The target was a DUF4259 domain-containing protein from Streptosporangiaceae.

Target sequence: MGAWGAGPLDNDAAGDLLLELEQARVEDLPDLLRSKFGCVIGVQGELDSWETEQALAAAALVAYCLAAQRGHPLELDEDLEPIRLEVTEELRHQAEQTIRRALMPENNEWYDLWTQSNKIDEAEAELKPYLRILSSA

Starting minibinder sequence: QSIAENIFERNPYLQEYREMWLQVLDVLDEAANGASVEESLRKLRAIQAEYGENFASGMARAFKELGRVVRARDAAAQ

Folding the sequences together gives this model.
Amino acid sequence: MGAWGAGPLDNDAAGDLLLELEQARVEDLPDLLRSKFGCVIGVQGELDSWETEQALAAAALVAYCLAAQRGHPLELDEDLEPIRLEVTEELRHQAEQTIRRALMPENNEWYDLWTQSNKIDEAEAELKPYLRILSSA
Amino acid sequence: QSIAENIFERNPYLQEYREMWLQVLDVLDEAANGASVEESLRKLRAIQAEYGENFASGMARAFKELGRVVRARDAAAQ
């Protein structure tokens, strides 16, 4: 699976997303993130593990940016400088729905693989802080 | 400073993945500019051997990307 931990940033799919974001123009970042969420939200068939990991990494980044925007830095990394990504209500909602969909086991290769490795409880626990931020006002 | 740069600086495994992928990108660029497939494969295998199983999915993608780059180069030459 190419992972060194259960968190949404602990895998090579997340690393690949970060490289993509690093090369993207700042004005394109919201659309790029939304495209990752689109690989999870509204998908009629089985969620792909790689695409879901990228979308979860994207959702974690949105949560991070939202917390910073609100002046409440995450326990995850209090030293990050403010980022030039404005988190709109639409982006927040899509990030939240991405995490909620990934945690539903139906038609979900990502969930299946974490379950097979006996680490799904850890993966869910790692997502909770992000979900808490994304779902709060 | 981008959010990606901040995260890379604070996460050793992600920083290592970035370093690996920059080497992969160099190999892909050389292939796009005429390096032989044999030489490009040798370089990717050396990168894969250095970085191990934590990045196995990323390296599998690197080999697929080499194939794409070579096919595109060969199509353009026709």

All structures and binding outcomes described here were predicted by computer, and none was measured in an experiment.

## Design 1: R61H

Binder Arg61, in helix 4, formed a salt bridge with target Asp16 and lay against target Trp50. With histidine in its place, predicted affinity fell. The variant could not be placed reliably on the target, so its contacts were unknown, but a shorter, mostly uncharged side chain probably could not keep the salt bridge. The starting design remained the current lead.

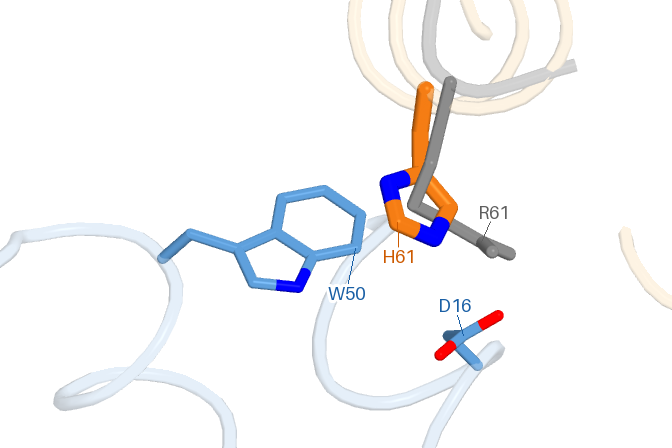
R61H beside target Asp16 and Trp50, with the old side chain in gray, the new one in orange and target residues in blue. In every panel, a dashed line is a polar contact in that particular model; the discussion ignores those that don't recur across predictions.

## Design 2: G58Y

Tyrosine replaced binder Gly58, a helix 4 residue whose backbone hydrogen-bonded to target Asp12. The variant was predicted to bind far more weakly and was dropped. No trustworthy bound structure emerged. Glycine lets a helix approach its partner closely, and an aromatic ring may have obstructed that approach.

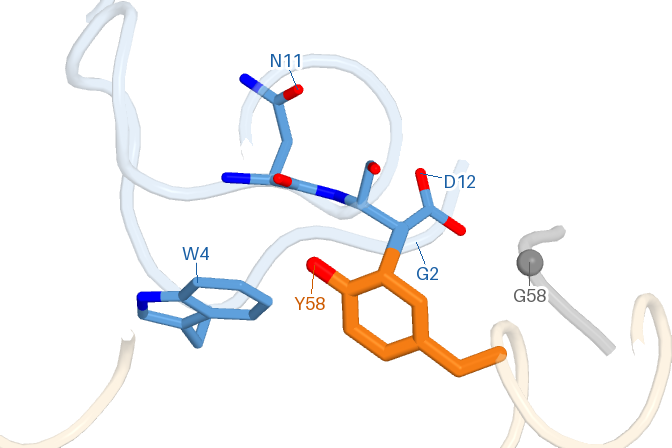
G58Y with target Gly2, Trp4, Asn11 and Asp12.

## Design 3: F55H

Binder Phe55, in the loop before helix 4, rested on target Trp4. Changing it to histidine was predicted to be beneficial, and this design became the current lead.

His55 touched target Asp12 and hydrogen-bonded to it. Binder Tyr13 also gained a hydrogen bond to that aspartate, along with contacts to target Asp10 and Asn11. Meanwhile, binder Leu14 and Asn54 lost their packing against target Trp4, and Leu14 loosened from target Leu18. Histidine probably suited this spot because its ring can donate a hydrogen bond to a carboxylate, which phenylalanine's cannot.

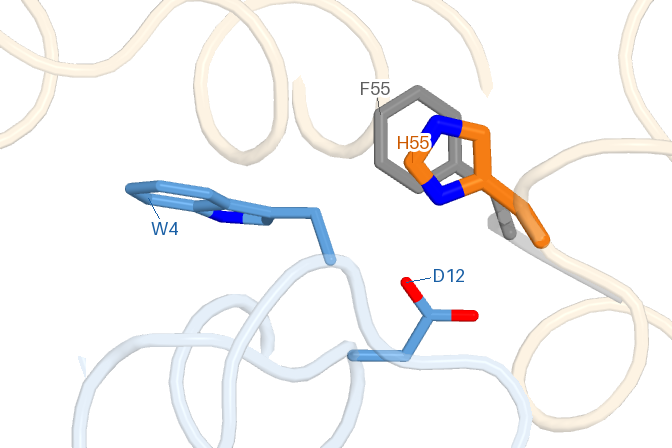
F55H with target Trp4 and Asp12.

## Design 4: L14K

Binder Leu14, in helix 2, only grazed target Leu9, Asn11, Gly15 and Leu18. Lysine here lowered predicted affinity relative to the current lead and was not kept.

Lys14 lay against target Trp4 and Leu18 and hydrogen-bonded to the backbone of target Leu9, while binder Ile7 reached target Leu80. These added contacts did not explain the decline. One possibility is that partly burying a charge among hydrophobic residues cost more than the hydrogen bond returned.

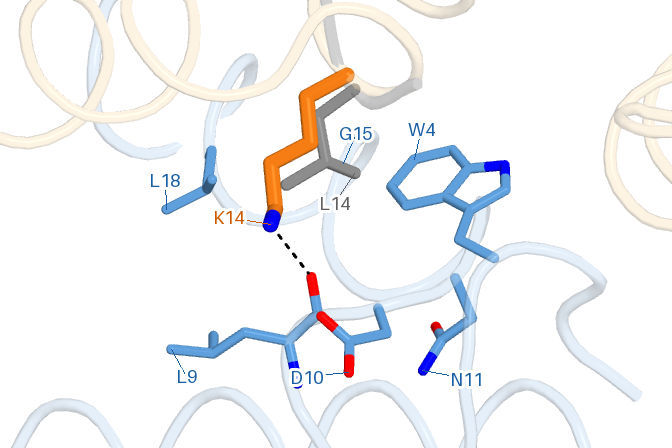
L14K with target Trp4, Leu9, Asn11, Gly15 and Leu18.

## Design 5: Q1K

Gln1, at the binder's N-terminus, brushed target Glu81. Its replacement by lysine was predicted to be neutral, and the current lead stood. Lys1 made a backbone hydrogen bond to that glutamate but no salt bridge. Such a bond at a chain end is likely to be exposed and worth little.

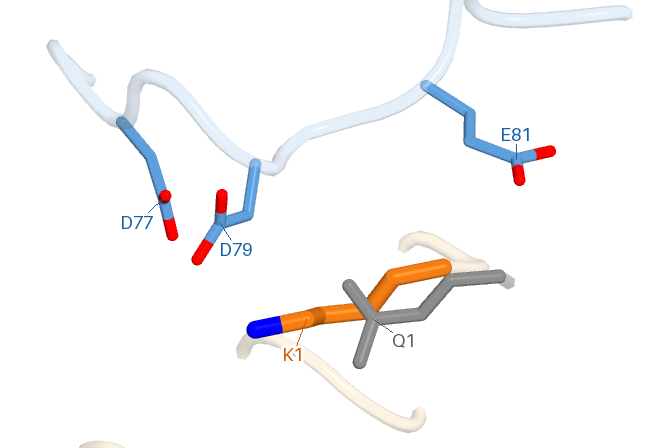
Q1K with target Asp77, Asp79 and Glu81.

## Design 6: Y17P

Proline replaced binder Tyr17, which stretched from helix 2 across target Asp12, Gly15, Asp16 and Leu19 and hydrogen-bonded to Asp16. Predicted affinity fell sharply, and the edit was discarded. The modelled complex was too uncertain to interpret. Proline lacks the backbone NH that sustains a helix, so it probably distorted helix 2 while also removing a broad contact surface.

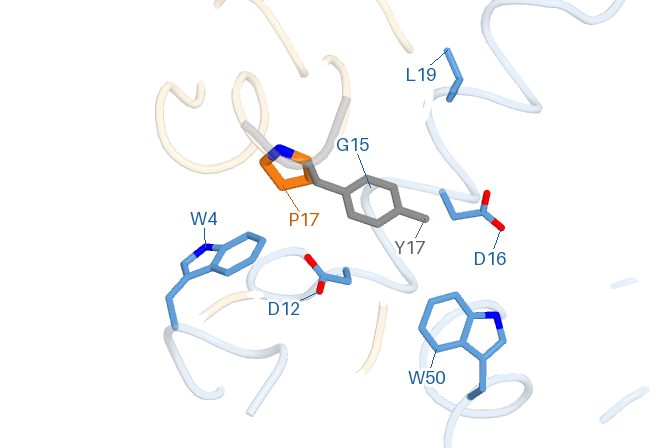
Y17P with target Asp12, Gly15, Asp16 and Leu19.

## Design 7: R61H

Histidine again replaced binder Arg61, now alongside His55. In the current lead, this arginine touched target Trp50 and had no salt bridge to target Asp16. The variant was predicted to bind more tightly and became the current lead, carrying F55H and R61H.

His61 kept the Trp50 contact, while binder Arg10 lost a salt bridge to target Asp77, so the contacts offered no clear cause for the gain. Plausibly, the arginine's charge had become dispensable once it was unpaired, and a compact ring suited the tryptophan. The contrast with design 1 showed that an edit's predicted effect could reverse after one nearby change.

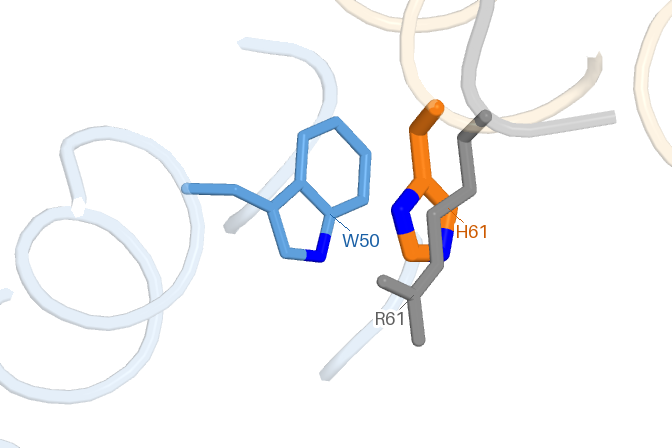
R61H with target Trp50.

## Design 8: N6H

Binder Asn6, in helix 1, sat against target Leu80. Histidine at this position left predicted affinity essentially unchanged and was not adopted. His6 touched target Asp77 as well as Leu80, and binder Arg10 regained its salt bridge to Asp77. These polar contacts may have been too exposed to water to add much.

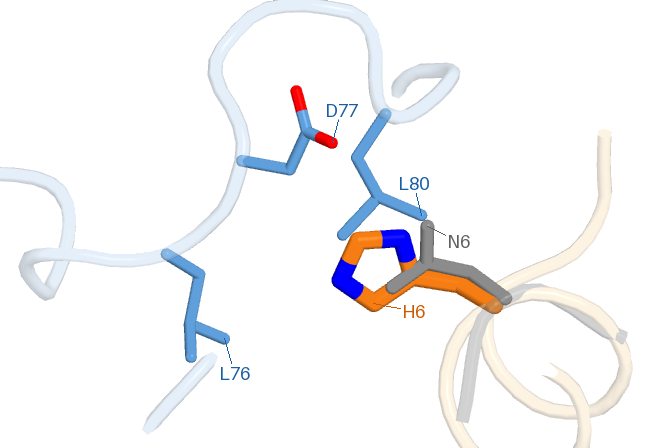
N6H with target Leu76, Asp77 and Leu80.

## Design 9: G58K

Binder Gly58, still hydrogen-bonded through its backbone to target Asp12, was changed to lysine. The edit was predicted to be strongly deleterious, so glycine stayed.

Lys58 formed a salt bridge with target Asp16 and leaned on target Trp50. However, the bond to Asp12 disappeared and binder His61 lost its hold on Trp50. A well-matched charge apparently could not make up for disturbing the close fit of helix 4.

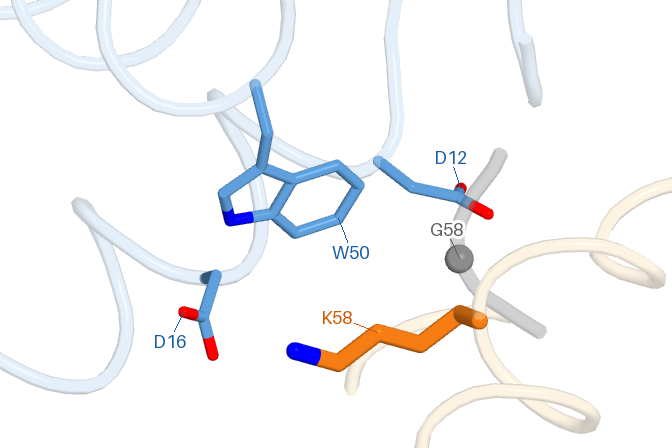
G58K with target Asp12, Asp16 and Trp50.

## Design 10: Y17R

Arginine replaced binder Tyr17, which in the current lead covered target Asp12, Gly15 and Asp16 and hydrogen-bonded to Asp16. The variant was predicted to bind about as tightly, and tyrosine was retained.

Arg17 lay against target Asp12 and formed salt bridges with both aspartates. Binder Trp21 shifted from target Leu19 to Asp16, binder Glu5 met target Glu22, and binder Asn54 met target Trp4. Charge pairing seemed to compensate roughly for the lost aromatic packing.

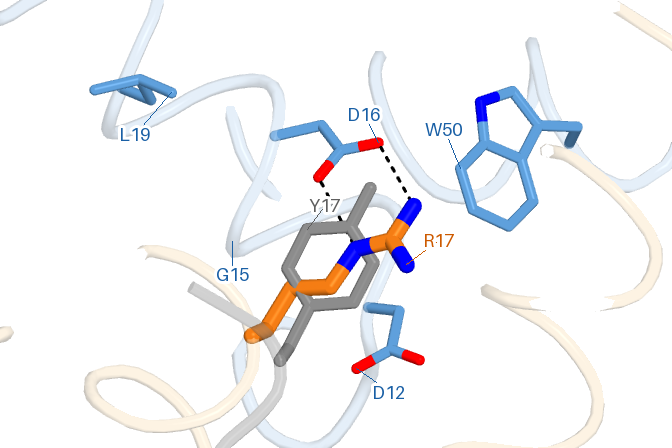
Y17R with target Asp12, Gly15, Asp16 and Leu19.

## Design 11: G58Y

Tyrosine was tried again at binder Gly58, the backbone partner of target Asp12, this time with His55 and His61 present. Predicted affinity fell, leaving the current lead in place.

Tyr58 touched target Trp50 but lacked the bond to Asp12. Farther away, binder Ser2 hydrogen-bonded to target Glu22, and binder Ile3 and Ala4 reached target Pro82 and Leu19, respectively. Binder Ile3, Asn6 and Phe8 parted from target Tyr64, Leu80 and Leu18, in that order. Such distant changes suggested that the whole binder had shifted to accommodate the ring.

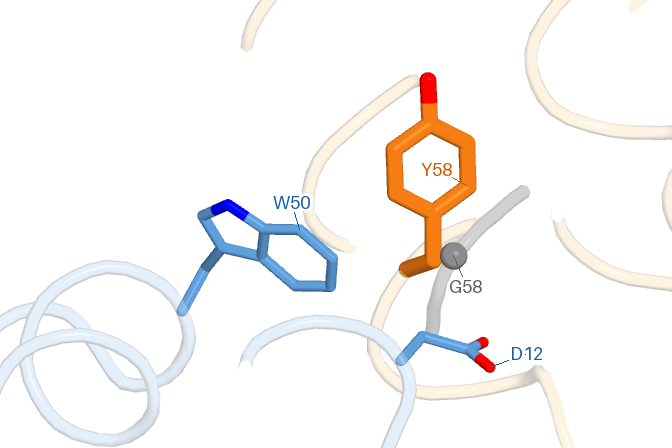
G58Y with target Asp12 and Trp50.

## Design 12: Q1M

Binder Gln1, with its glancing contact to target Glu81, became methionine. Predicted affinity held steady, and the edit was not carried forward. Met1 found no consistent partner on the target, which fitted the idea that this terminal position contributed little.

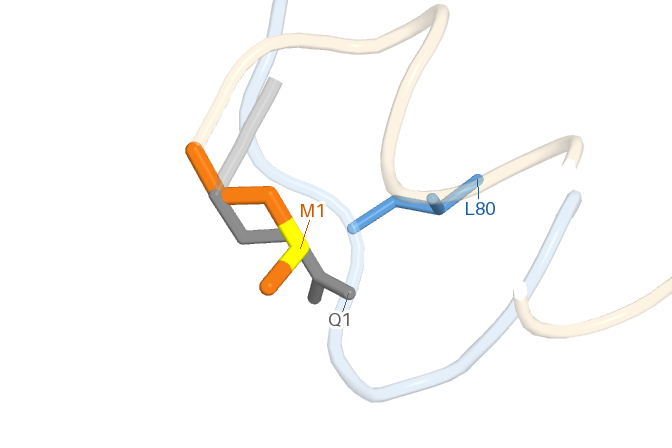
Q1M with target Leu80.

## Design 13: N6Y

Tyrosine took the place of binder Asn6, which touched target Leu80. This edit was predicted to be neutral, so the current lead was unchanged. Tyr6 spanned target Leu76 and Leu80, and binder Ile3 gained contact with target Leu61. As with histidine here, a larger ring covered more of a target loop that seemed to offer little in return.

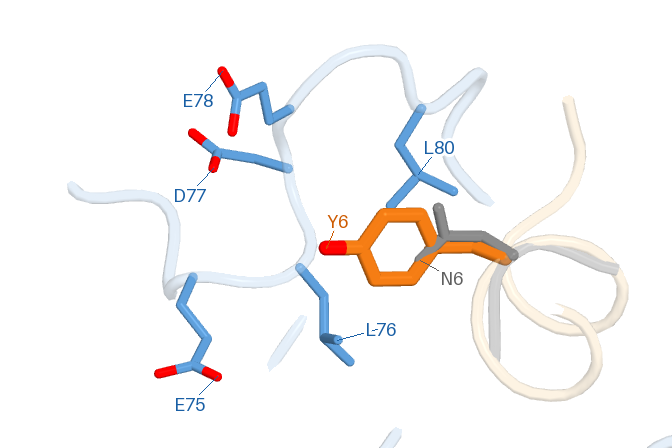
N6Y with target Leu76, Asp77 and Leu80.

## Design 14: Y13R

Binder Tyr13, in helix 2, contacted target Trp4, Asp10 and Asn11 and hydrogen-bonded to target Asp12. When it became arginine, predicted affinity rose. Y13R joined F55H and R61H in the current lead.

Arg13 kept only the contact with target Trp4, so the contacts did not account for the improvement. Its positive charge may have been attracted to the nearby target aspartates, or to the face of the tryptophan ring, although no salt bridge appeared.

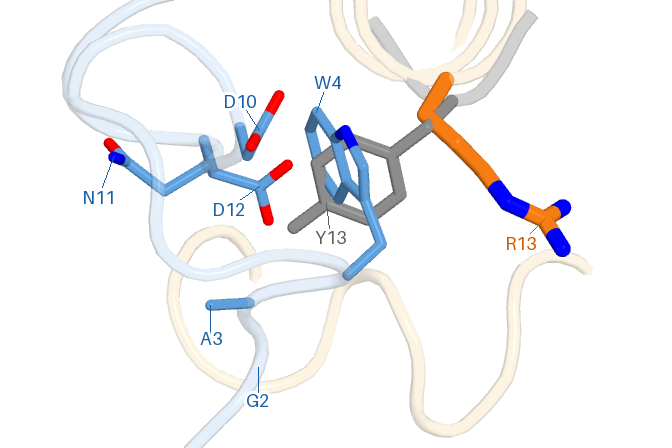
Y13R with target Trp4, Asp10, Asn11 and Asp12.

## Design 15: F8Y

Binder Phe8, in helix 1, nestled against target Leu18, Leu19 and Glu22. The tyrosine variant was predicted to bind more weakly than the current lead and was set aside. Tyr8 retained only target Leu18, and binder Ile3 lost contact with target Tyr64. The added hydroxyl was probably hard to accommodate beside the leucines and displaced the ring.

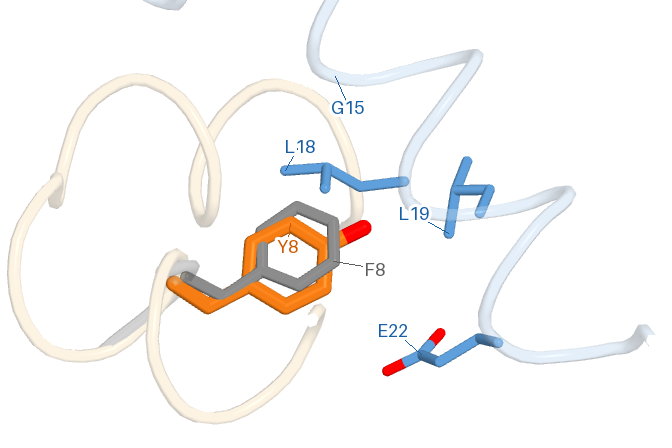
F8Y with target Gly15, Leu18, Leu19 and Glu22.

## Design 16: G58Y

With Arg13 now in the binder, tyrosine once more replaced Gly58, whose backbone bonded to target Asp12. Predicted affinity dropped steeply, and the edit was rejected. No dependable binding arrangement was found, but crowding where helix 4 met the target remained the likely cause.

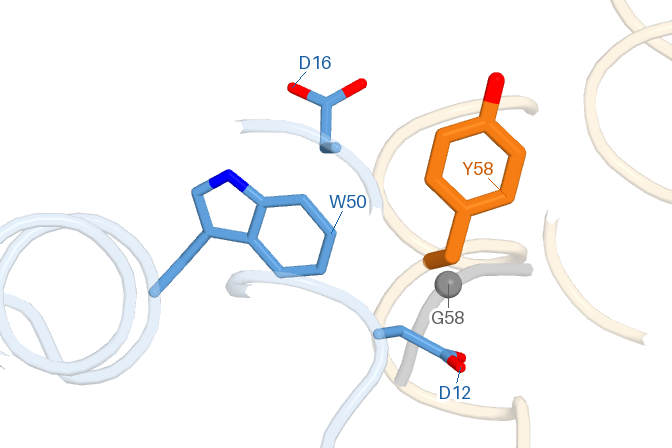
G58Y with target Asp12, Asp16 and Trp50.

## Design 17: R18P

Binder Arg18, in helix 2, lay along target Leu19 and formed a salt bridge with target Glu22. Proline here was predicted to be highly deleterious, and the current lead was kept. The variant's position on the target was uncertain. Losing the charge pair and disrupting the helix could both have contributed, and this edit could not separate them.

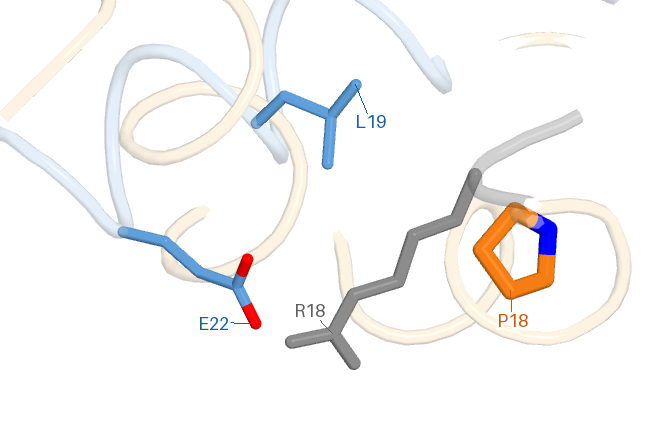
R18P, overlaid on the earlier design's pose, with target Leu19 and Glu22.

## Design 18: G58H

Histidine replaced binder Gly58, at the backbone hydrogen bond to target Asp12. The design was predicted to bind much more weakly and was not taken forward.

His58 rested on target Trp50 without the Asp12 bond. Binder His55 and His61 lost their respective contacts with target Trp4 and Trp50, although binder Leu22 reached target Leu19. Like lysine and tyrosine, histidine appeared too bulky for this position.

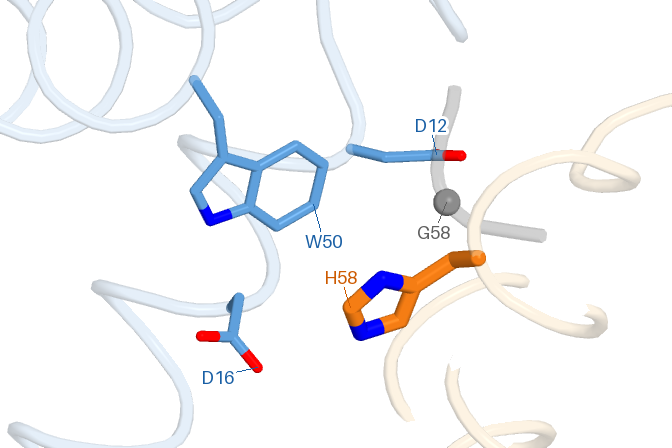
G58H with target Asp12, Asp16 and Trp50.

## Final design

The best overall was design 14, which carried Y13R, F55H and R61H and was predicted to bind far more tightly than the starting design. Its interface was modelled with confidence.

Final sequence: QSIAENIFERNPRLQEYREMWLQVLDVLDEAANGASVEESLRKLRAIQAEYGENHASGMAHAFKELGRVVRARDAAAQ

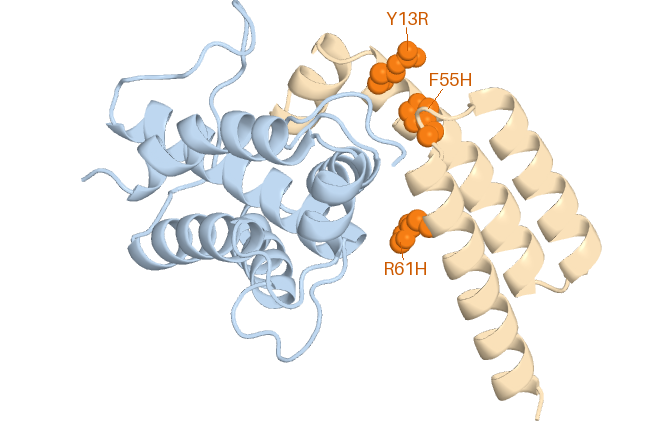
The final complex, with the target in pale blue, the binder in pale orange and the side chains from Y13R, F55H and R61H as orange spheres.

## What the predictions favored

Around target Trp4, Asp12 and Trp50, the predictions favored a close, polar fit. Binder position 58 needed glycine, with its backbone bonded to Asp12, and position 55 did better with histidine, a ring able to hydrogen-bond to the same aspartate. Arginine was preferred at binder position 13, against Trp4. Histidine was preferred at position 61, against Trp50, but only once His55 was present.

Along the target helix bearing Asp16, Leu18, Leu19 and Glu22, the favored binder presented nonpolar Phe8 to the leucines and Arg18 to the glutamate. Binder position 17 accepted tyrosine or arginine, both able to bond with the target's aspartates. Binder Ile3, Ala4, Ile7 and Trp21 supplied further hydrophobic packing but were never varied, while the edits at positions 1 and 6 made little predicted difference.

The predictions argued against bulk at binder position 58, proline at 17 or 18, lysine at 14 and a hydroxyl on the ring at 8. Extra contacts alone were a poor guide, especially when they came at the expense of the backbone bond to target Asp12.